# Fitting an antibody to a mixed surface on a glutaredoxin

This site on putative glutaredoxin.1 from Deinococci posed a problem of mixed chemistry. One helix carried acidic, basic and hydrophobic side chains close together, beside nonpolar strand residues and a loop with exposed backbone. A binder had to cover the greasy parts without leaving polar groups buried and unpaired.

The target sequence: MIVVYSTAWCPDCRAAKRALLELGLPFTEVDIERNSEAAELVMRLNNGKRSVPTLVYGPHAVSLSRFSVAKLKGWLEQVGLHAQSPT

The starting antibody Fv: VH: EVQLVESGGGLVKPGGSLRLSCAASGFTFSDYWMSWVRQTPEKRLEWVATINPDGSEKYFPDSVQGRFTISRDNAKNSLYLQMNSLRAEDTAVYYCARNGNIPIFNYFASWGQGTTVTVSS VL: DIVMTQTPLSLSVTPGQPASISCKSSQSLLVSNKVNALNWYLQKPGQSPQLLIYLDSFRYSGVPDRFSGSGSGTDFTLKISRVEAEDVGVYYCLQSLQYPPTFGGGTKVEIK

Predicted starting complex, target first:
Amino acid sequence: MIVVYSTAWCPDCRAAKRALLELGLPFTEVDIERNSEAAELVMRLNNGKRSVPTLVYGPHAVSLSRFSVAKLKGWLEQVGLHAQSPT
Amino acid sequence: EVQLVESGGGLVKPGGSLRLSCAASGFTFSDYWMSWVRQTPEKRLEWVATINPDGSEKYFPDSVQGRFTISRDNAKNSLYLQMNSLRAEDTAVYYCARNGNIPIFNYFASWGQGTTVTVSS
Amino acid sequence: DIVMTQTPLSLSVTPGQPASISCKSSQSLLVSNKVNALNWYLQKPGQSPQLLIYLDSFRYSGVPDRFSGSGSGTDFTLKISRVEAEDVGVYYCLQSLQYPPTFGGGTKVEIK
Repeated sequence: MIVVYSTAWCPDCRAAKRALLELGLPFTEVDIERNSEAAELVMRLNNGKRSVPTLVYGPHAVSLSRFSVAKLKGWLEQVGLHAQSPT
Repeated sequence: EVQLVESGGGLVKPGGSLRLSCAASGFTFSDYWMSWVRQTPEKRLEWVATINPDGSEKYFPDSVQGRFTISRDNAKNSLYLQMNSLRAEDTAVYYCARNGNIPIFNYFASWGQGTTVTVSS
Repeated sequence: DIVMTQTPLSLSVTPGQPASISCKSSQSLLVSNKVNALNWYLQKPGQSPQLLIYLDSFRYSGVPDRFSGSGSGTDFTLKISRVEAEDVGVYYCLQSLQYPPTFGGGTKVEIK
């Protein structure tokens, strides 16, 4: 399960979620402005910065600020996740 | 203040069933992942089940898979564990736990006082 | 399953002195080389477990700053800078990286 760490007014976060939905990949979203433990994790993962969107899957994490689908797909390949085709 | 109160423990014969309940208060129950964790007579701690906030996802270790079911009623602030086909190795104190605020990382932030289940002939 | 091994099995400490508890995992608990999915609990006599440290080194709310956690992928340490009488009990580590989350066998801390 991918966890997407986000904030409410974050265009990159909306783009990341939309891309995951289009790829058929399930995820859970966490708003770090409402969740201090998650905000501390995000800062630890990003050298003290509250960088969103931050994606976590098992031992893997990435910050996708300045989002692009290419960045997401590159990370998904790196962690071994593949688009789920609705065939 | 967070309060978790378990009930429903008791003595049961092997092959029997029990249903545990956990009454929650002091927090918005429907926002949290919830778990059951048990402590054996040897004082080992073992994770038993986890359920997500809306109840759509449920997770179990192999040792209880197919025998135990976890459920929640968010309107009643209640968590349940249905235990079927009980075995002697299921003898333990069962704790209701609220997971920490980071989903998927199952760390158990708040614990009830526990309810004792004894499975014996 | 990830096996968690704690040492020592028990520890007697003079009040006011430091204590150190070790936990080893059978595989790395690192997330993105930044944080370990390793948590610490204390079970005081007659009580349920209570969370002390989550995700390697974050102190849970209300936990005194004399408790600190550190780790290096598979080797983890809980330190108590000055042990107090209320710190007696059994300490457990928990890996929360993957299902099933698994506990160490516990370390009993006593005051001598």

All structures, and all verdicts on whether binding rose, fell or held, came from computation rather than measurement. Below, H: and L: mark the antibody's heavy and light chains, and unprefixed residues belong to the target. Numbering is sequential along each chain and follows no antibody scheme. Each round began from the current lead, which changed only when a variant surpassed it.

## The light-chain loops and CDR-H3

Round 1 changed L to N at position L:97, where the CDR-L3 leucine had rested on P59. The variant was predicted to bind more weakly. Its placement was too uncertain to read contacts from, though an amide was plausibly a poorer partner for the nonpolar proline ring.

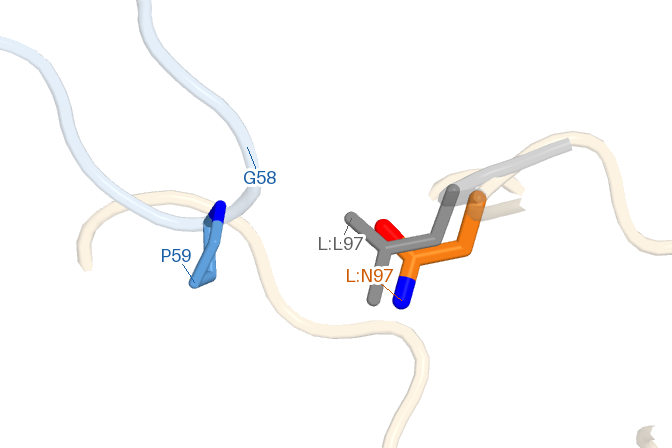
L to N at position L:97 near G58 and P59, with the old side chain gray, the new one orange and the target's residues blue. Dashes in these pictures mark polar contacts in a single prediction; some don't hold up in repeat predictions, and the text doesn't count them.

Round 2 combined I to Y at position H:104 with S to N at position L:32. The isoleucine had touched M1 and V3, while the serine lay against A61 and shared a backbone-to-backbone hydrogen bond with P59. The modelled interface improved greatly, and this pair became part of the current lead. Both positions kept their contacts, and L:N32 added a hydrogen bond to the A61 backbone. That bond and the broader aromatic surface may each have helped, but this round could not separate them.

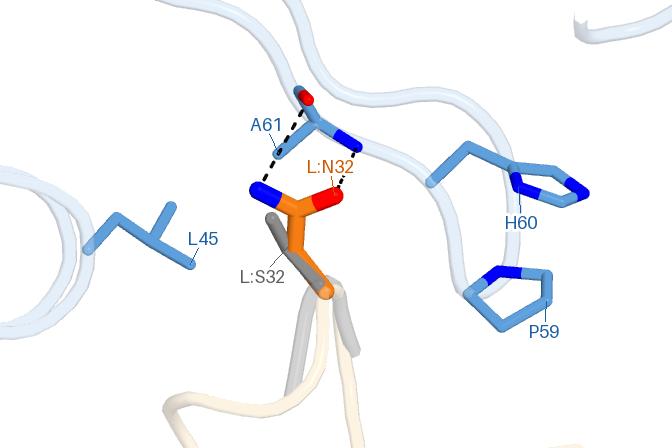
S to N at position L:32, beside L45, P59, H60 and A61.

In round 3, I to Y at position H:102 replaced a side chain nestled against E37, A38 and L41 on the helix. Predicted binding became much weaker, and no reliable arrangement emerged. The ring may have been too bulky for the space that isoleucine filled.

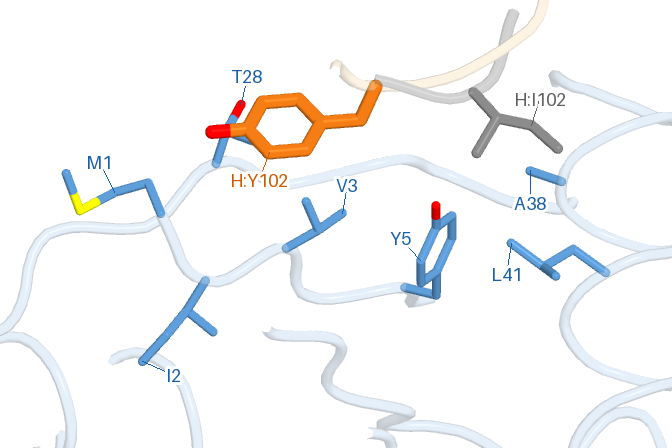
I to Y at position H:102, with V3, Y5, A38 and L41 among the residues drawn.

Round 4 tried N to V at position L:32, whose asparagine touched A61 and hydrogen-bonded to the backbones of P59 and A61. The modelled interface deteriorated. Valine preserved the packing and the main-chain bond to P59 but lost the bond to A61, suggesting that the amide had been useful in this lead.

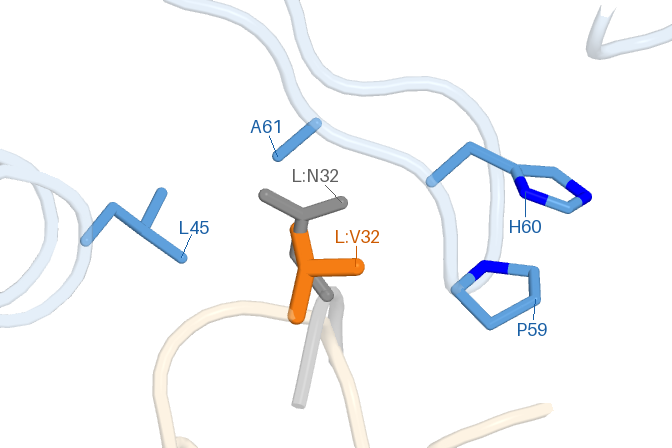
N to V at position L:32, next to P59, H60 and A61.

Round 5 made the replacement N to Y at position H:101. The asparagine had lain against N35 and E37, bonding to both through its backbone. This design was predicted to bind more weakly. Tyrosine reached V30 and retained the E37 bond, but the N35 bond disappeared and H:I102 left A38, so the larger residue probably nudged the loop out of place.

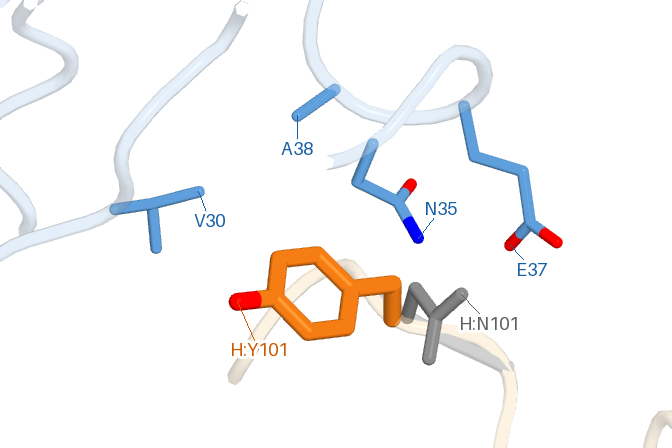
N to Y at position H:101, among V30, N35, E37 and A38.

## Around the proline loop, strands and helix

Round 6 changed V to A at position L:31, another contact with P59. The modelled interface deteriorated sharply. Alanine only grazed the proline, and L:L97 lost it too, although L:N32 gained contacts with L45 and the H60 backbone. Those gains apparently could not replace nonpolar cover over P59.

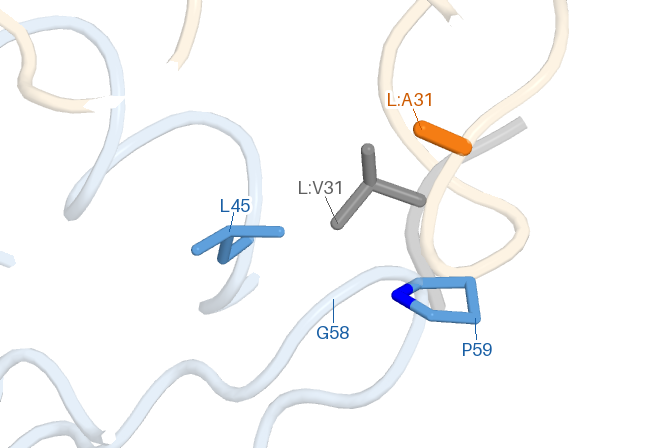
V to A at position L:31, facing L45, G58 and P59.

Round 7 introduced P to K at position H:103, where proline sat on the strand residues V3 and V30. The variant was predicted to bind far more weakly and could not be placed with confidence. Likely costs were a loosened loop and a charge brought up against two valines.

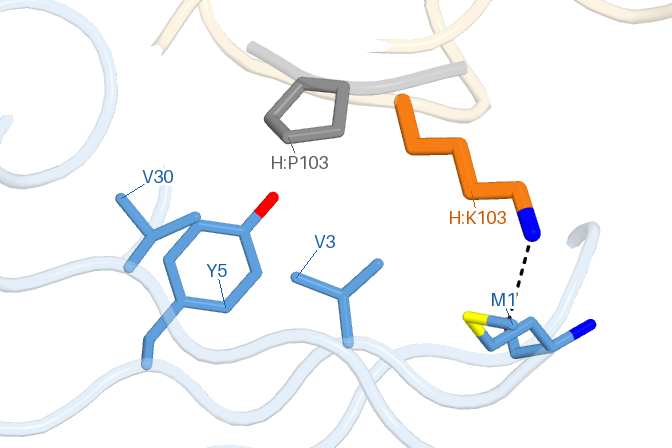
P to K at position H:103, with M1, V3, Y5 and V30.

In round 8, L to V at position L:55 shortened a CDR-L2 side chain that touched L41. Weaker binding was predicted. Valine scarcely reached L41, and while L:F58 picked up that residue, L:V35 lost it. Leucine's extra length seemed to matter here.

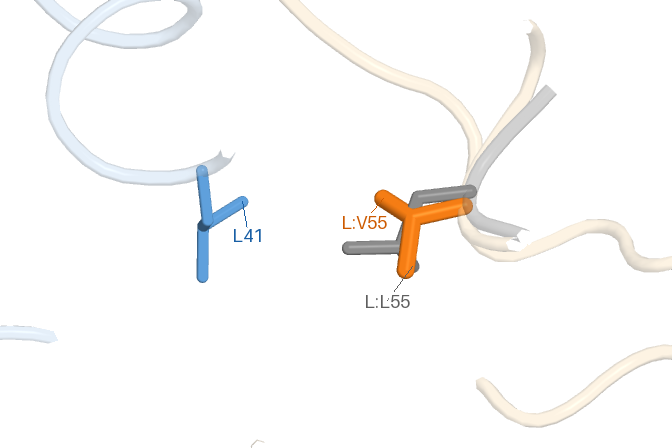
L to V at position L:55, opposite L41.

Round 9 paired G to Y at position H:100 with Y to E at position H:107. The glycine had only brushed E37, whereas the tyrosine lay against it and supplied a hydrogen bond. The modelled interface deteriorated severely, leaving no trustworthy geometry. Repulsion between glutamates, crowding at H:100 or both could have been responsible.

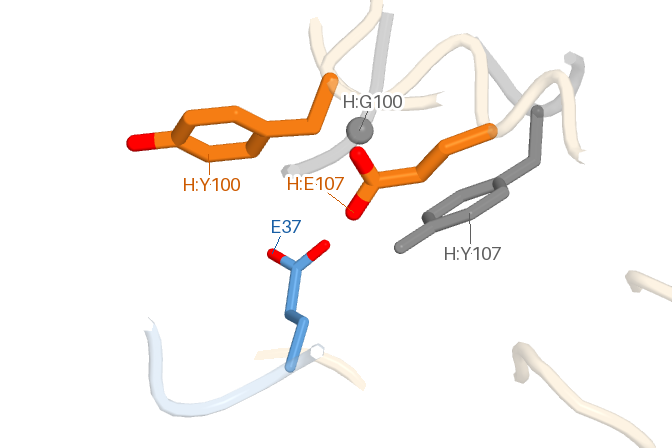
G to Y at position H:100 and Y to E at position H:107 near E37, with the variant laid onto the earlier design's pose.

## CDR-L1 and its neighbours

Round 10 tested V to Y at position L:31, where valine still contacted P59. The design was predicted to bind more tightly and became the current lead. Tyrosine spanned L45 and P59 and hydrogen-bonded to the backbones of G58 and H60. Nearby, L:N32 gave up its A61 bond and its main-chain pairing with P59 but gained L45, whose backbone now bonded to L:K34. A ring with a polar tip seemed to suit a spot offering both nonpolar surface and free backbone groups.

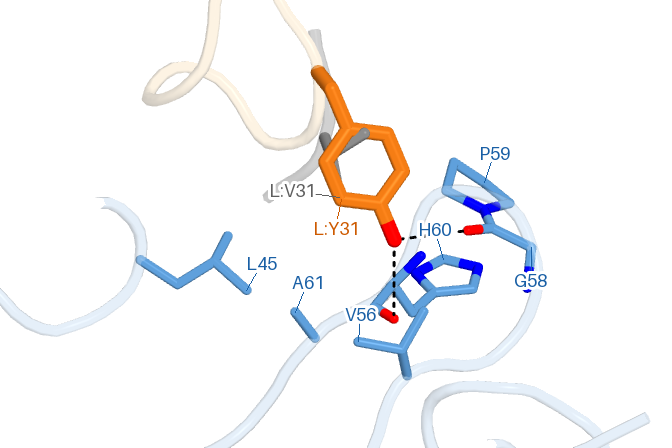
V to Y at position L:31, with L45, G58, P59 and H60.

Round 11 brought Y to G at position H:104 and Y to I at position L:31. The first tyrosine had touched V3 and bonded to the M1 backbone, and the second had bridged L45 and the P59 loop. Much weaker binding was predicted. Glycine hardly met M1, and isoleucine kept only P59. Both sites lost packing and hydrogen bonds, so either could have driven the decline.

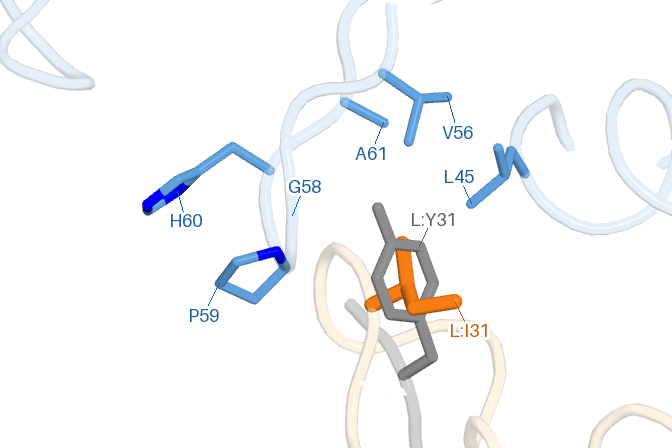
Y to I at position L:31, beside L45 and the loop around P59.

Round 12 joined Y to R at position L:31 with L to F at position L:55, altering the same bridge and a contact with L41. The modelled interface deteriorated markedly. Arginine touched G58 and P59 and bonded to the G58 backbone but missed L45 and H60, while phenylalanine stayed on L41. A flexible cation may have been a poor substitute for the ring, though added bulk at L:55 could also have hurt.

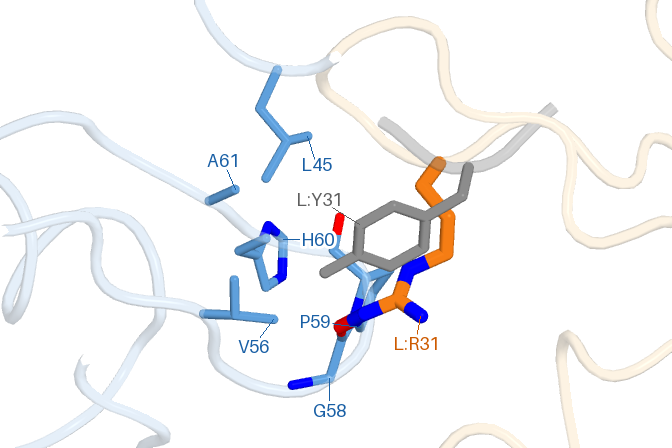
Y to R at position L:31, near L45, G58, P59 and H60.

Round 13 combined Y to N at position H:104, the partner of M1 and V3, with Y to F at position L:60, which had been at the edge of contact with E37. This pair was predicted to bind much more weakly. Asparagine met V3 and V56 and bonded to Y5 instead of M1. Phenylalanine settled against E37 as H:Y107 lost its packing there. These exchanges did not readily explain so large a drop.

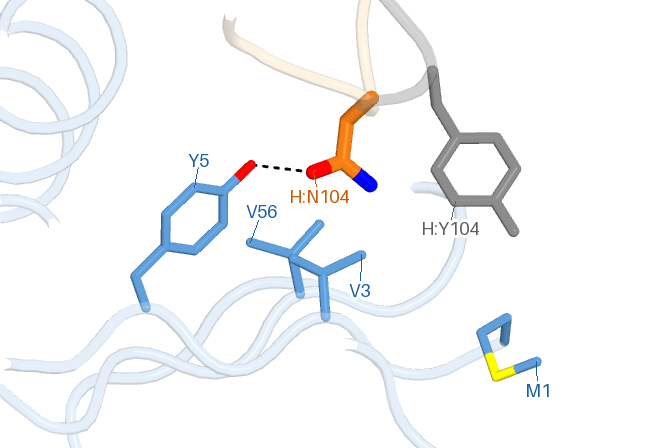
Y to N at position H:104, among M1, V3, Y5 and V56.

Round 14 made Y to V at position L:31 and V to D at position L:35. The tyrosine had linked L45 to the P59 loop, and L:V35 had covered L41, R44 and L45. Predicted binding weakened greatly, with no dependable pose. Valine at L:31 had been compatible with a defined complex earlier, so suspicion fell on a carboxylate beside two leucines, although that replacement was never tested alone.

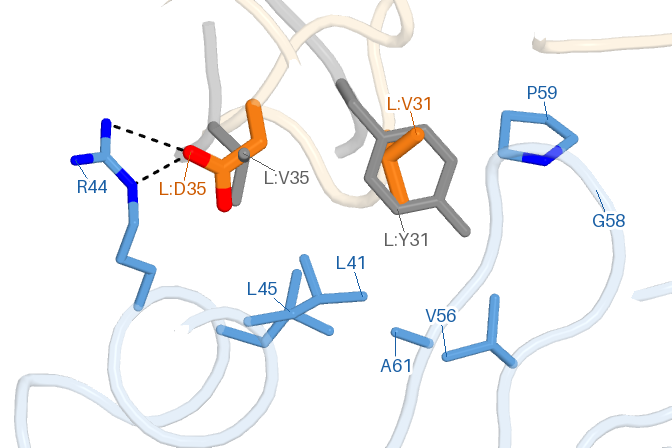
Y to V at position L:31 and V to D at position L:35, with L41, R44, L45 and P59.

Round 15 coupled Y to D at position H:104 with N to M at position L:32. The tyrosine had engaged M1 and V3, and the asparagine had touched L45 and bonded to the P59 backbone. The modelled interface deteriorated steeply. Aspartate bonded to Y5 while lying against V3 and V56, and methionine touched L45, H60 and A61 without a hydrogen bond. Charge among valines and the missing loop bond were both plausible penalties.

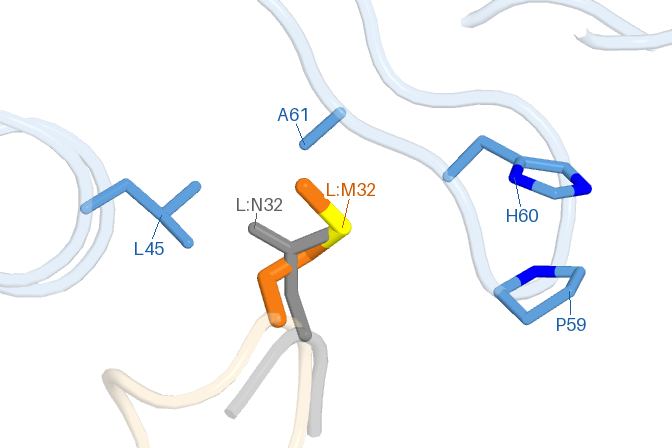
N to M at position L:32, alongside L45, P59, H60 and A61.

## The charged side of the helix

Round 16 changed F to R at position L:58, where the ring had leaned on E40 and R44. Tighter binding was predicted, and the replacement was kept. Arginine stayed against E40 and formed a salt bridge with it, while L:L55 gained contact with E40 and a backbone hydrogen bond to R44. These gains presumably outweighed the nearby positive charge of R44.

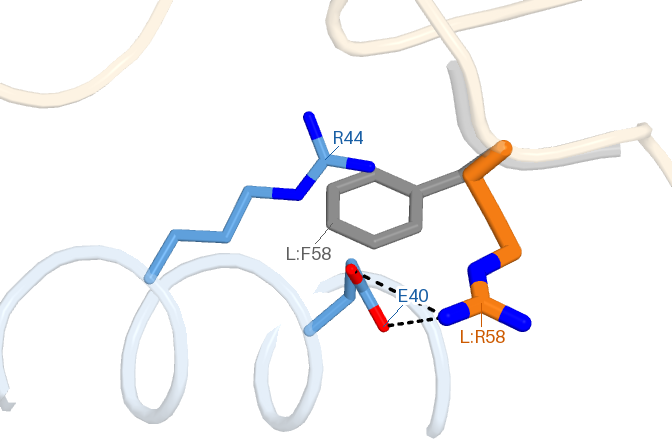
F to R at position L:58, beside E40 and R44.

## The interface as a whole

The best design carried H:Y104, L:Y31, L:N32 and L:R58. Its interface was modelled with confidence, and it was predicted to bind far more tightly than the starting antibody.

Its sequence: VH: EVQLVESGGGLVKPGGSLRLSCAASGFTFSDYWMSWVRQTPEKRLEWVATINPDGSEKYFPDSVQGRFTISRDNAKNSLYLQMNSLRAEDTAVYYCARNGNIPYFNYFASWGQGTTVTVSS VL: DIVMTQTPLSLSVTPGQPASISCKSSQSLLYNNKVNALNWYLQKPGQSPQLLIYLDSRRYSGVPDRFSGSGSGTDFTLKISRVEAEDVGVYYCLQSLQYPPTFGGGTKVEIK

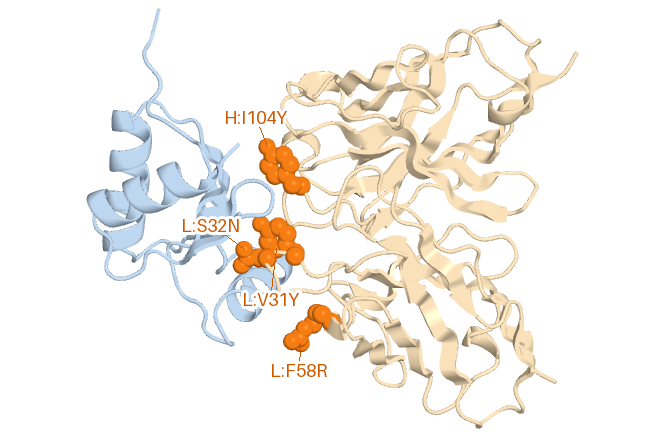
The whole final complex, with the target pale blue, the binder pale orange and side chains that differ from the start as orange spheres.

Along the helix, the predictions favored aliphatic side chains at H:102, L:35 and L:55 around L41. Polar partners bordered them: H:N101 and H:Y107 for E37, L:S57 for R44, and arginine at L:58 for E40. Over the strands they favored proline at H:103 and tyrosine at H:104, though the latter was only ever changed alongside another residue. At the P59 loop they preferred leucine at L:97, plus tyrosine at L:31 and asparagine at L:32, which could both pack and bond to the target's backbone.

The same predictions argued against shortening the nonpolar contacts at L:31 and L:55, and against putting tyrosine at H:101 or H:102. More tentatively, they discouraged charges against the valines and leucines, or an acid facing E37. The only added charge that improved predicted binding had an oppositely charged partner within reach.